# Nanobody edits at a helix-and-strand surface of Rpo5

The nanobody (VHH) covered a patch of helices, strands and loops on Rpo5, a subunit of archaeal DNA-directed RNA polymerase. This surface mixed aromatic and aliphatic side chains with basic ones. All structures and binding outcomes described here were computed, not measured.

Target sequence: MKKGKVSIHEHGLVPRHEIMEGGEVKELLEKYKIKKEQLPKIKSSDPVIKEIKAVMGDVVKIKRRSRTAGKFISYRLVIE

Starting nanobody: QLQLVESGGGLVQAGGSLRLSCTASGRADVMGWFRQGPGKEREFVASIIVPLDLVYYADSVKGRFTISRDNAKNTLYLQMNSLKSEDTAVYYCAKGIIKSSGAGHTSVEGYDVWGKGTRVTVSS

In silico complex, binder last:
């Protein structure tokens, strides 16, 4: 059990961030017919990226909640 | 009952601006705006791939129109600036789910649900 620091993932207002496996990334790119470099970006200095220990080149899946729209998913490419 | 409701259409002089909005319910991979001018087929205007925040525009509107979405309200917008008489049309909001088969997000076939449309008339 962690103490002394609030995990960003345990805070109800912050979307959940997960590192995607390479096969899952390939499927994403094929589904939307895009190159990895076309993904929207997130910096490795972002607190959430540091917490999940994602590195440059990783693709992060973001699970969002909206009171009006329900659940939806976003994707980001980690950059420097 | 309605899944997509457009608003914001009206009469405006050339060079003017209008902002269309579309309130949606439910999940979407893609949302977009299409338009149908007098005597013409429905044509693509703009789209956003929701999980990627990637936006696309028809060449005829690029630089003048801006598509955006408010996640909290699940509302799609089309800001239309520098309007021309050629922009006169009924504007339709649409949404769809992209499957592995890869339906295009710039074509009518890529969208499953359509609004009733809102009329924009640009006078000279």
């Amino acid at each position: 059990m962690k103490k002394g620091k609030v995990s960003i993932h345990e805070h109800g207002l912050v979307p959940r961030h997960e590192i995607m496996e390479g096969g899952e990334v390939k499927e994403l790119l094929e589904k939307y017919k895009i190159k990895k470099e076309q993904l929207p970006k997130i910096k490795s200095s972002d607190p959430v990226i540091k917490e999940i220990k994602a590195v440059m080149g990783d693709v992060v899946k973001i699970k969002r909640r909206s009171r009006t729209a329900g659940k939806f998913i976003s994707y980001r490419l980690v950059i420097e | 009952q309605l899944q997509l409701v457009e608003s914001g259409g009206g009469l405006v002089q050339a060079g003017g601006s209008l902002r269309l909005s579309c309130t949606a319910s439910g999940r979407a991979d893609v949302m977009g705006w299409f338009r149908q001018g007098p005597g013409k087929e429905r044509e693509f205007v703009a789209s956003i791939i929701v999980p990627l925040d990637l936006v696309y525009y028809a060449d005829s509107v690029k630089g003048r129109f801006t598509i955006s979405r408010d996640n909290a309200k699940n509302t799609l917008y089309l800001q239309m600036n520098s309007l021309k008489s050629e922009d006169t049309a009924v504007y339709y909001c649409a949404k769809g789910i992209i499957k592995s088969s890869g339906a295009g997000h710039t074509s009518v076939e890529g969208y499953d649900v359509w609004g009733k449309g809102t009329r924009v008339t640009v006078s000279s």

Numbering ran sequentially along each chain, without an antibody scheme. Edits were always made in the binder, on the best design so far.

## Trial 1

In Pro51→Glu + Ile98→Val, both original residues lay against target Tyr32; the proline also met Tyr75, with a hydrogen bond between their backbones. Computed binding was essentially unaltered, and the starting design stayed. The variant could not be placed reliably, leaving its contacts unknown.

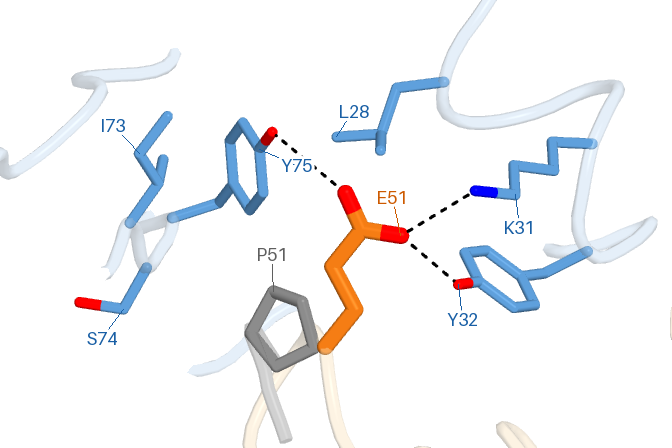
Pro51→Glu, old side chain gray and new orange, with target Lys31, Tyr32 and Tyr75 in blue. The close-ups each come from a single predicted structure, whose polar contacts are dashed; only those that persist from model to model count as bonds in the text.

## Trial 2

Leu52→Tyr + Ile98→Leu replaced two contacts with target Tyr32; Leu52 also touched Tyr75. The binder was now predicted to bind less readily. Its placement was uncertain, but tyrosine may have been too bulky at position 52.

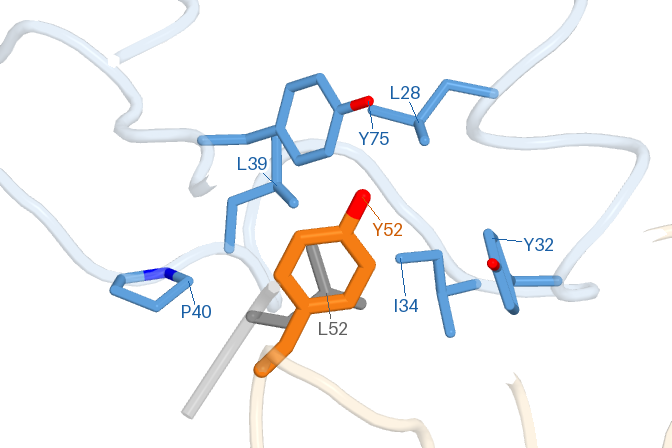
Leu52→Tyr with target Leu28, Tyr32 and Tyr75.

## Trial 3

Pro51→Glu + Leu54→Val + Gly102→Thr changed the proline on target Tyr32 and Tyr75, a leucine on Ile34 and a glycine grazing Lys33. Predicted engagement intensified, and all three edits were carried forward.

In a shifted pose, Glu51 formed a salt bridge with target Lys31 and hydrogen-bonded to both tyrosines while resting against them. Val54 met target Gln38 and Leu39, and Thr102 only brushed Lys33. Binder Leu52 gained target Leu28 and Leu39, and binder His105 hydrogen-bonded to the Tyr32 backbone. Binder Asp29 lost its salt bridge to Lys31, and binder Ala72 its backbone hydrogen bond to target Thr68. The new polar bonds and hydrophobic packing probably outweighed these losses, though no single edit could be credited.

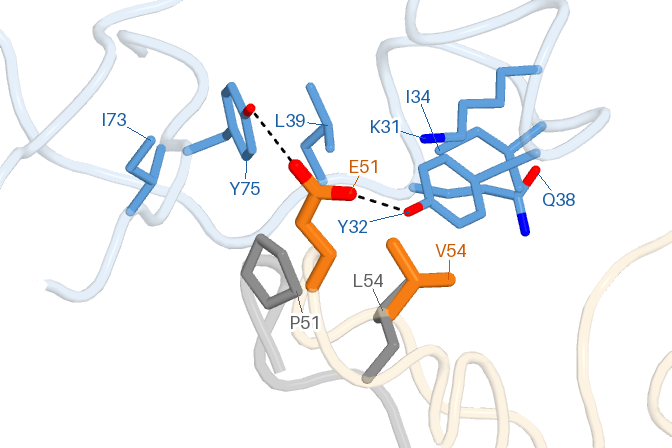
Pro51→Glu + Leu54→Val with target Lys31, Tyr32, Gln38, Leu39 and Tyr75.

## Trial 4

Glu51→Ile + Ser101→Thr replaced the glutamate bonded to target Lys31, Tyr32 and Tyr75, and a serine without a lasting contact. Modelled binding was worse than that of the best design so far. No dependable pose emerged, but isoleucine's inability to make those polar bonds offered an explanation.

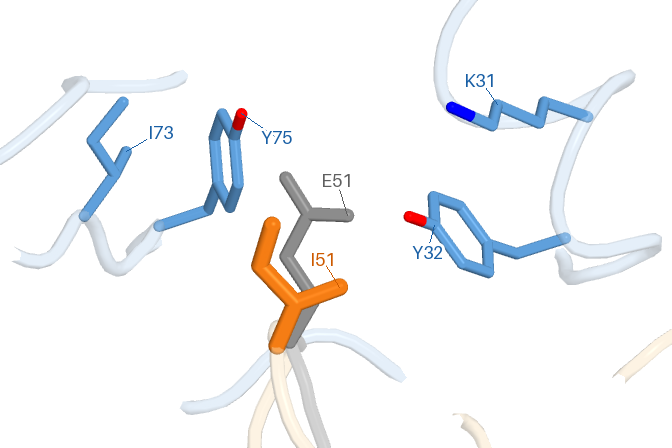
Glu51→Ile with target Lys31, Tyr32 and Tyr75.

## Trial 5

Val54→Ile + Thr102→Gly altered the valine on target Gln38 and Leu39 and the threonine skimming Lys33. With these introduced, the predicted verdict was severe impairment. The geometry was unresolved; a larger residue 54 may have crowded the interface.

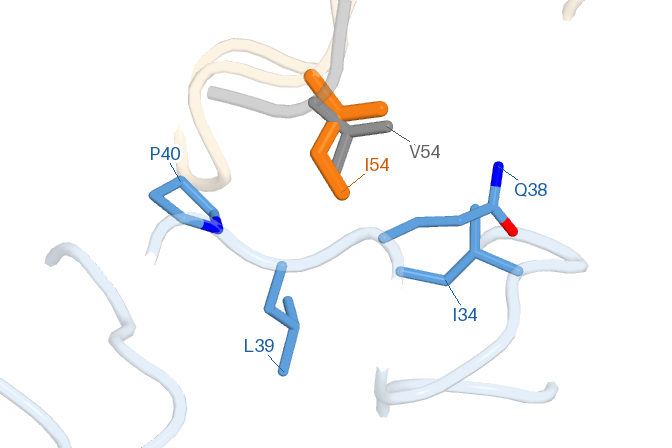
Val54→Ile with target Gln38 and Leu39.

## Trial 6

Leu52→Phe + Ser101→Trp changed the leucine nestled among target Leu28, Tyr32, Ile34, Leu39 and Tyr75, along with the unengaged serine. Much weaker binding was computed, without a trustworthy pose. A rigid ring may have fitted this hydrophobic cluster less well than branched leucine.

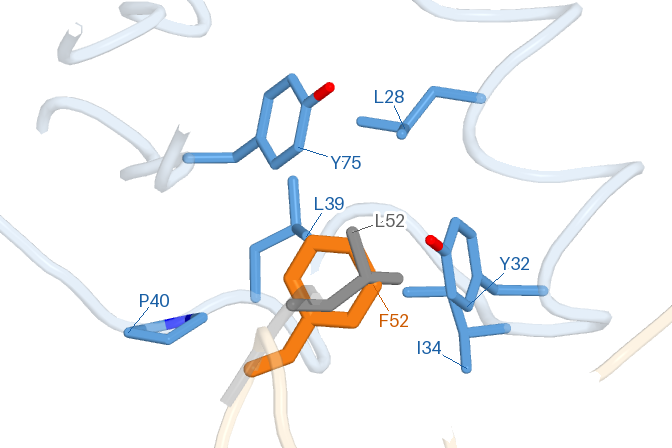
Leu52→Phe with target Leu28, Tyr32, Ile34, Leu39 and Tyr75.

## Trial 7

Leu52→Phe + Tyr56→Thr replaced the same leucine and a tyrosine hydrogen-bonded to target Gln38. The binder was now expected to bind far less readily. Its contacts were undetermined, though crowding at 52 and threonine's shorter reach could both have contributed.

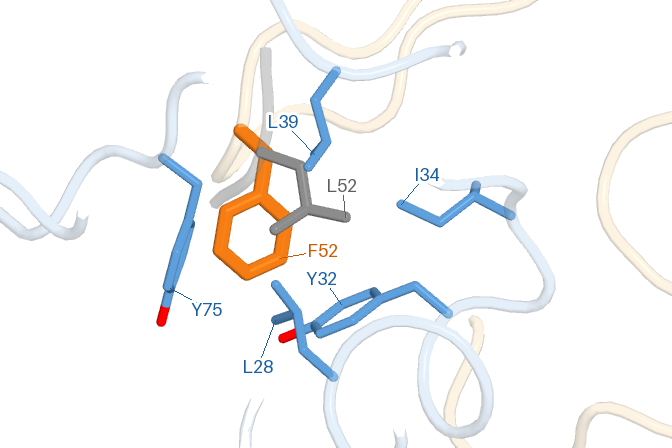
Leu52→Phe with target Tyr32, Ile34 and Leu39.

## Trial 8

Glu51→Ile + Leu52→Met + Tyr56→Trp changed the respective partners of target Lys31, the hydrophobic cluster and Gln38. Predicted engagement faded sharply, and no clear pose remained. The new side chains may have sacrificed both polar bonding and fit.

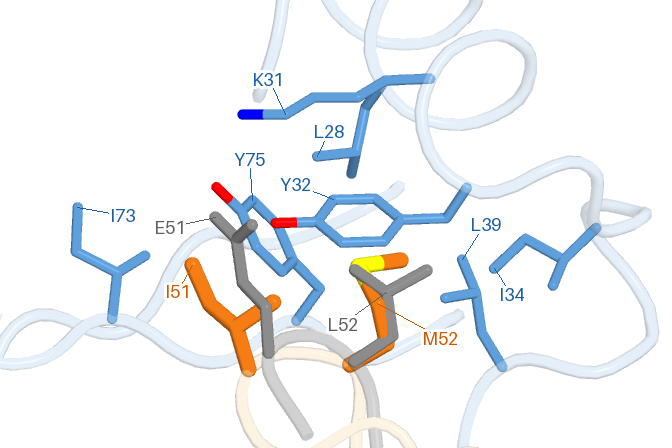
Glu51→Ile + Leu52→Met with target Leu28, Lys31, Tyr32 and Tyr75.

## Trial 9

Ile49→Val + Leu52→Phe + Ser101→Asp altered an isoleucine on target Tyr32, the leucine in the cluster and the free serine. Modelled binding was far worse than that of the best design so far, with placement uncertain. Every Phe52 variant had fared poorly, suggesting a misfit, although that edit was never made alone.

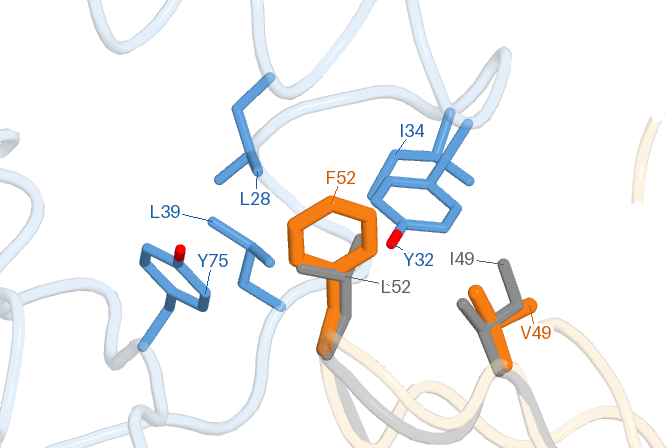
Ile49→Val + Leu52→Phe, laid onto the earlier design's pose, with target Tyr32, Ile34 and Tyr75.

## Trial 10

Asp53→Phe + Val54→Leu replaced the aspartate salt-bridged to target Arg76 and the valine on Gln38 and Leu39. The computed verdict was marked impairment. No reliable structure resulted; lost charge pairing and added bulk were both plausible causes.

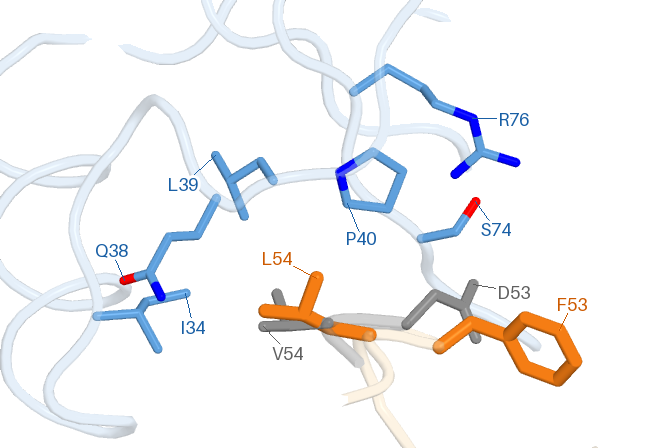
Asp53→Phe + Val54→Leu with target Gln38, Leu39 and Arg76.

## Trial 11

Val54→Met + Ser101→Leu enlarged the valine against target Gln38 and Leu39 and the serine lacking a steady partner. Computed binding was much weaker. Although the pose was unsettled, this result, like those with isoleucine and leucine, suggested limited room at 54.

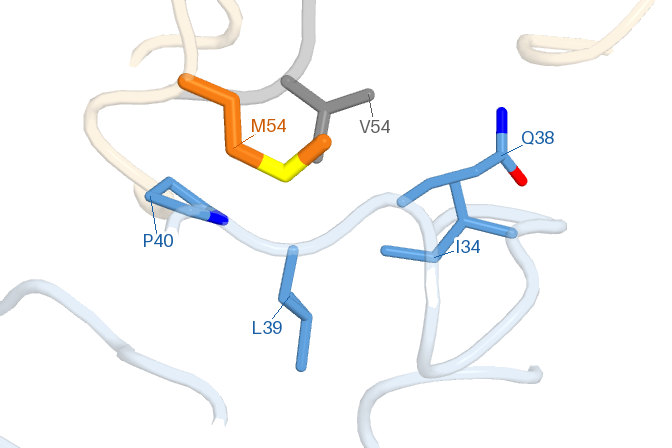
Val54→Met with target Ile34, Gln38 and Leu39.

## Trial 12

Ile49→Asn + Glu51→Asp changed two residues on target Tyr32, the glutamate also bonding to Lys31 and Tyr75. The binder was now predicted to bind far less readily and could not be positioned with confidence. Aspartate kept the charge but perhaps lacked the reach, while asparagine may have weakened nonpolar packing.

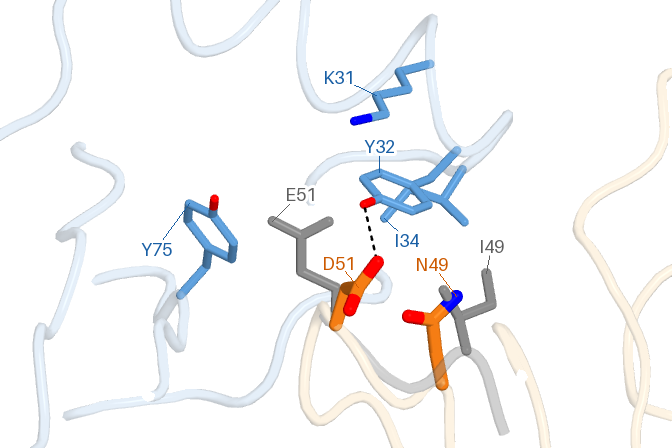
Ile49→Asn + Glu51→Asp with target Lys31, Tyr32 and Tyr75.

## Trial 13

Asp53→Glu + Ile98→Val altered the salt-bridge partner of target Arg76 and a contact with Tyr32. Engagement intensified in the prediction, and both edits were kept. Glu53 retained the bridge and added a hydrogen bond to target Ser74, while Val98 still lay on Tyr32. The longer acid's reach plausibly helped, although the edits were not separated.

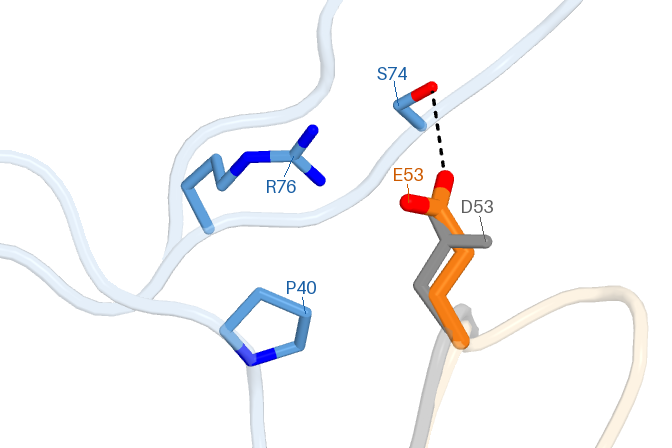
Asp53→Glu with target Ser74 and Arg76.

## Trial 14

Glu51→Leu + Leu52→Gly + Tyr56→Ala replaced residues contacting target Lys31, the cluster around Tyr32 and Tyr75, and Gln38. Predicted binding was far worse than that of the best design so far. No credible pose was found, presumably because polar bonds and packing were removed together.

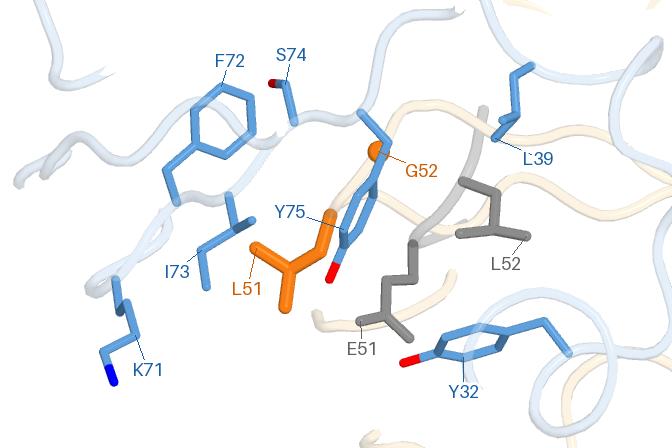
Glu51→Leu + Leu52→Gly with target Tyr32, Leu39 and Tyr75.

## Trial 15

Glu51→Pro + Ser100→Gly + Gly110→Ala changed the glutamate bonded to target Lys31, Tyr32 and Tyr75, plus two residues without persistent contacts. The modelled verdict was severe impairment, with no firm placement. Losing the carboxylate was a likely cause, though altered loop flexibility could also have mattered.

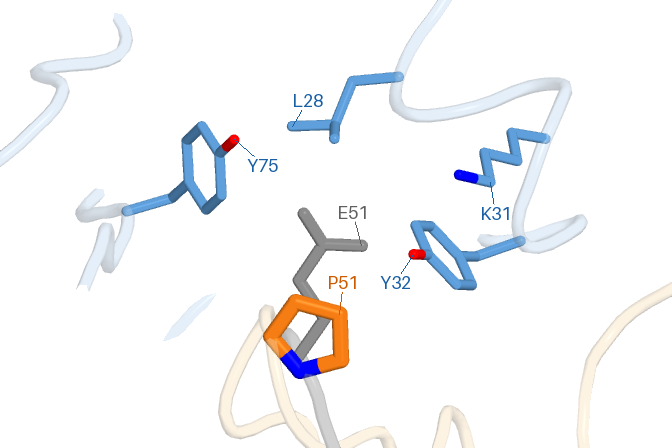
Glu51→Pro with target Lys31, Tyr32 and Tyr75.

## Trial 16

Glu53→His + Ser101→Tyr replaced the acid bonded to target Ser74 and Arg76 and the unpartnered serine. Much weaker binding was computed. His53 only grazed target Pro40; Tyr101 leaned on target Tyr32, whose backbone lost its hydrogen bond with binder His105. The added packing apparently could not offset the missing polar interactions.

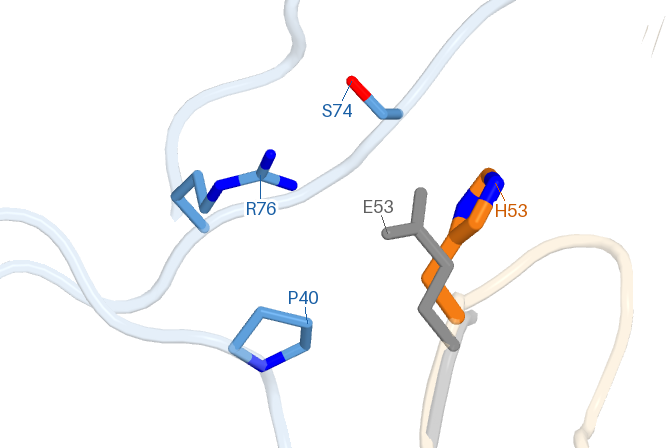
Glu53→His with target Pro40, Ser74 and Arg76.

## Trial 17

Val55→Thr + His105→Tyr changed a valine with no stable contact and the histidine hydrogen-bonded to the backbone of target Tyr32. The binder was now predicted to bind more readily, and both edits were retained. Tyr105 made the same bond and Thr55 remained unengaged, so the contacts did not explain the gain.

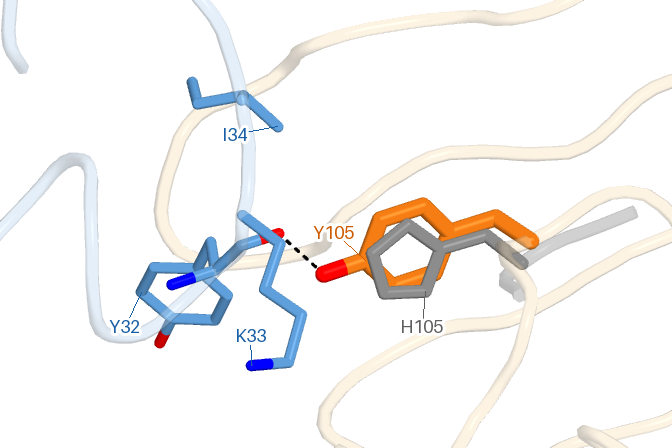
His105→Tyr with target Tyr32, Lys33 and Ile34.

## Trial 18

Glu51→Pro + Val98→Ile replaced the valine on target Tyr32 and the glutamate, which by then bonded to Tyr32 and Tyr75 without bridging to Lys31. Modelled engagement faded. Pro51 touched only Tyr32, and Ile98 met Lys31 and Tyr32; binder Val54 and Thr102 gained packing on target Ile34 and Lys33, respectively. These additions seemingly did not repay the lost hydrogen bonds.

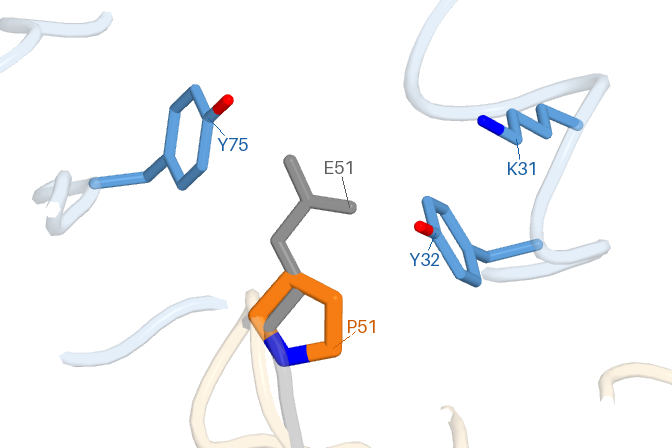
Glu51→Pro with target Lys31, Tyr32 and Tyr75.

## Trial 19

Ile49→Val + Glu51→Tyr altered the isoleucine on target Tyr32 and the glutamate hydrogen-bonded to Tyr32 and Tyr75. Predicted binding was worse than that of the best design so far. Both new residues rested on Tyr32, but position 51 lost its hydrogen bonds and its Tyr75 contact, which probably contributed.

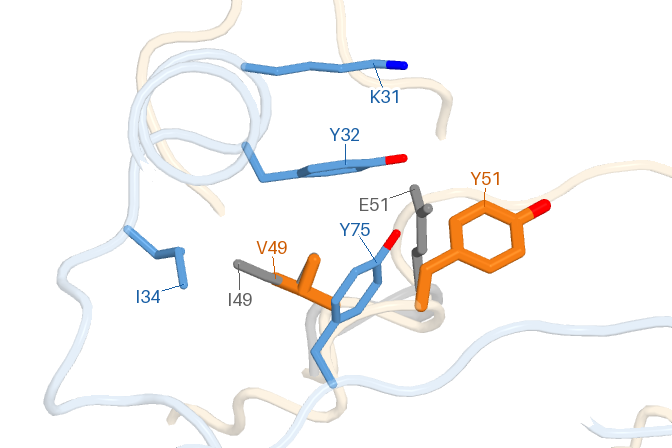
Ile49→Val + Glu51→Tyr with target Tyr32 and Tyr75.

## The final design and the target's preferences

The overall best design came from trial 17 and carried Pro51→Glu + Asp53→Glu + Leu54→Val + Val55→Thr + Ile98→Val + Gly102→Thr + His105→Tyr. It was predicted to bind far better than the start, with a confidently modelled interface.

Final nanobody: QLQLVESGGGLVQAGGSLRLSCTASGRADVMGWFRQGPGKEREFVASIIVELEVTYYADSVKGRFTISRDNAKNTLYLQMNSLKSEDTAVYYCAKGIVKSSTAGYTSVEGYDVWGKGTRVTVSS

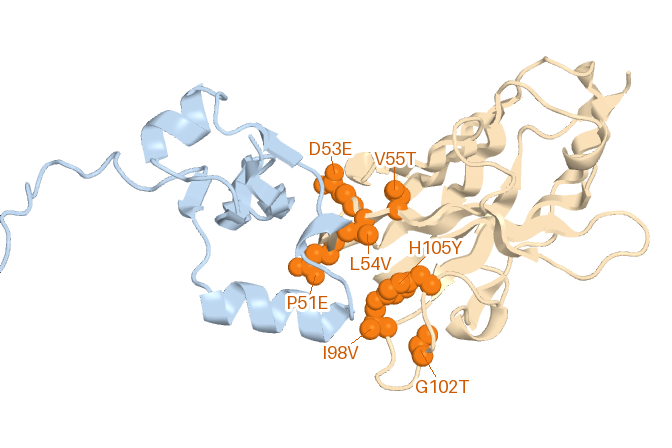
The final complex, with the target pale blue, the binder pale orange and side chains differing from the start as orange spheres.

The predictions favored an interface centered on binder positions 51–54: glutamate at 51 to hydrogen-bond with target Tyr32 and Tyr75, leucine at 52 to fit the hydrophobic cluster, an acid at 53 for target Arg76 (glutamate also reaching Ser74), and compact valine at 54 against target Gln38 and Leu39. Around these, the binder's aliphatic Ile49 and Val98 lay on target Tyr32. Binder Tyr56, Tyr105 and the Ser100 backbone hydrogen-bonded to target Gln38, the Tyr32 backbone and Lys33, respectively.

The predictions disfavored variants with nonpolar, aromatic or shorter residues at 51, replacements for leucine at 52, no acid at 53, greater bulk at 54 or no tyrosine at 56. Because edits always came in combination, each positional preference remained an inference.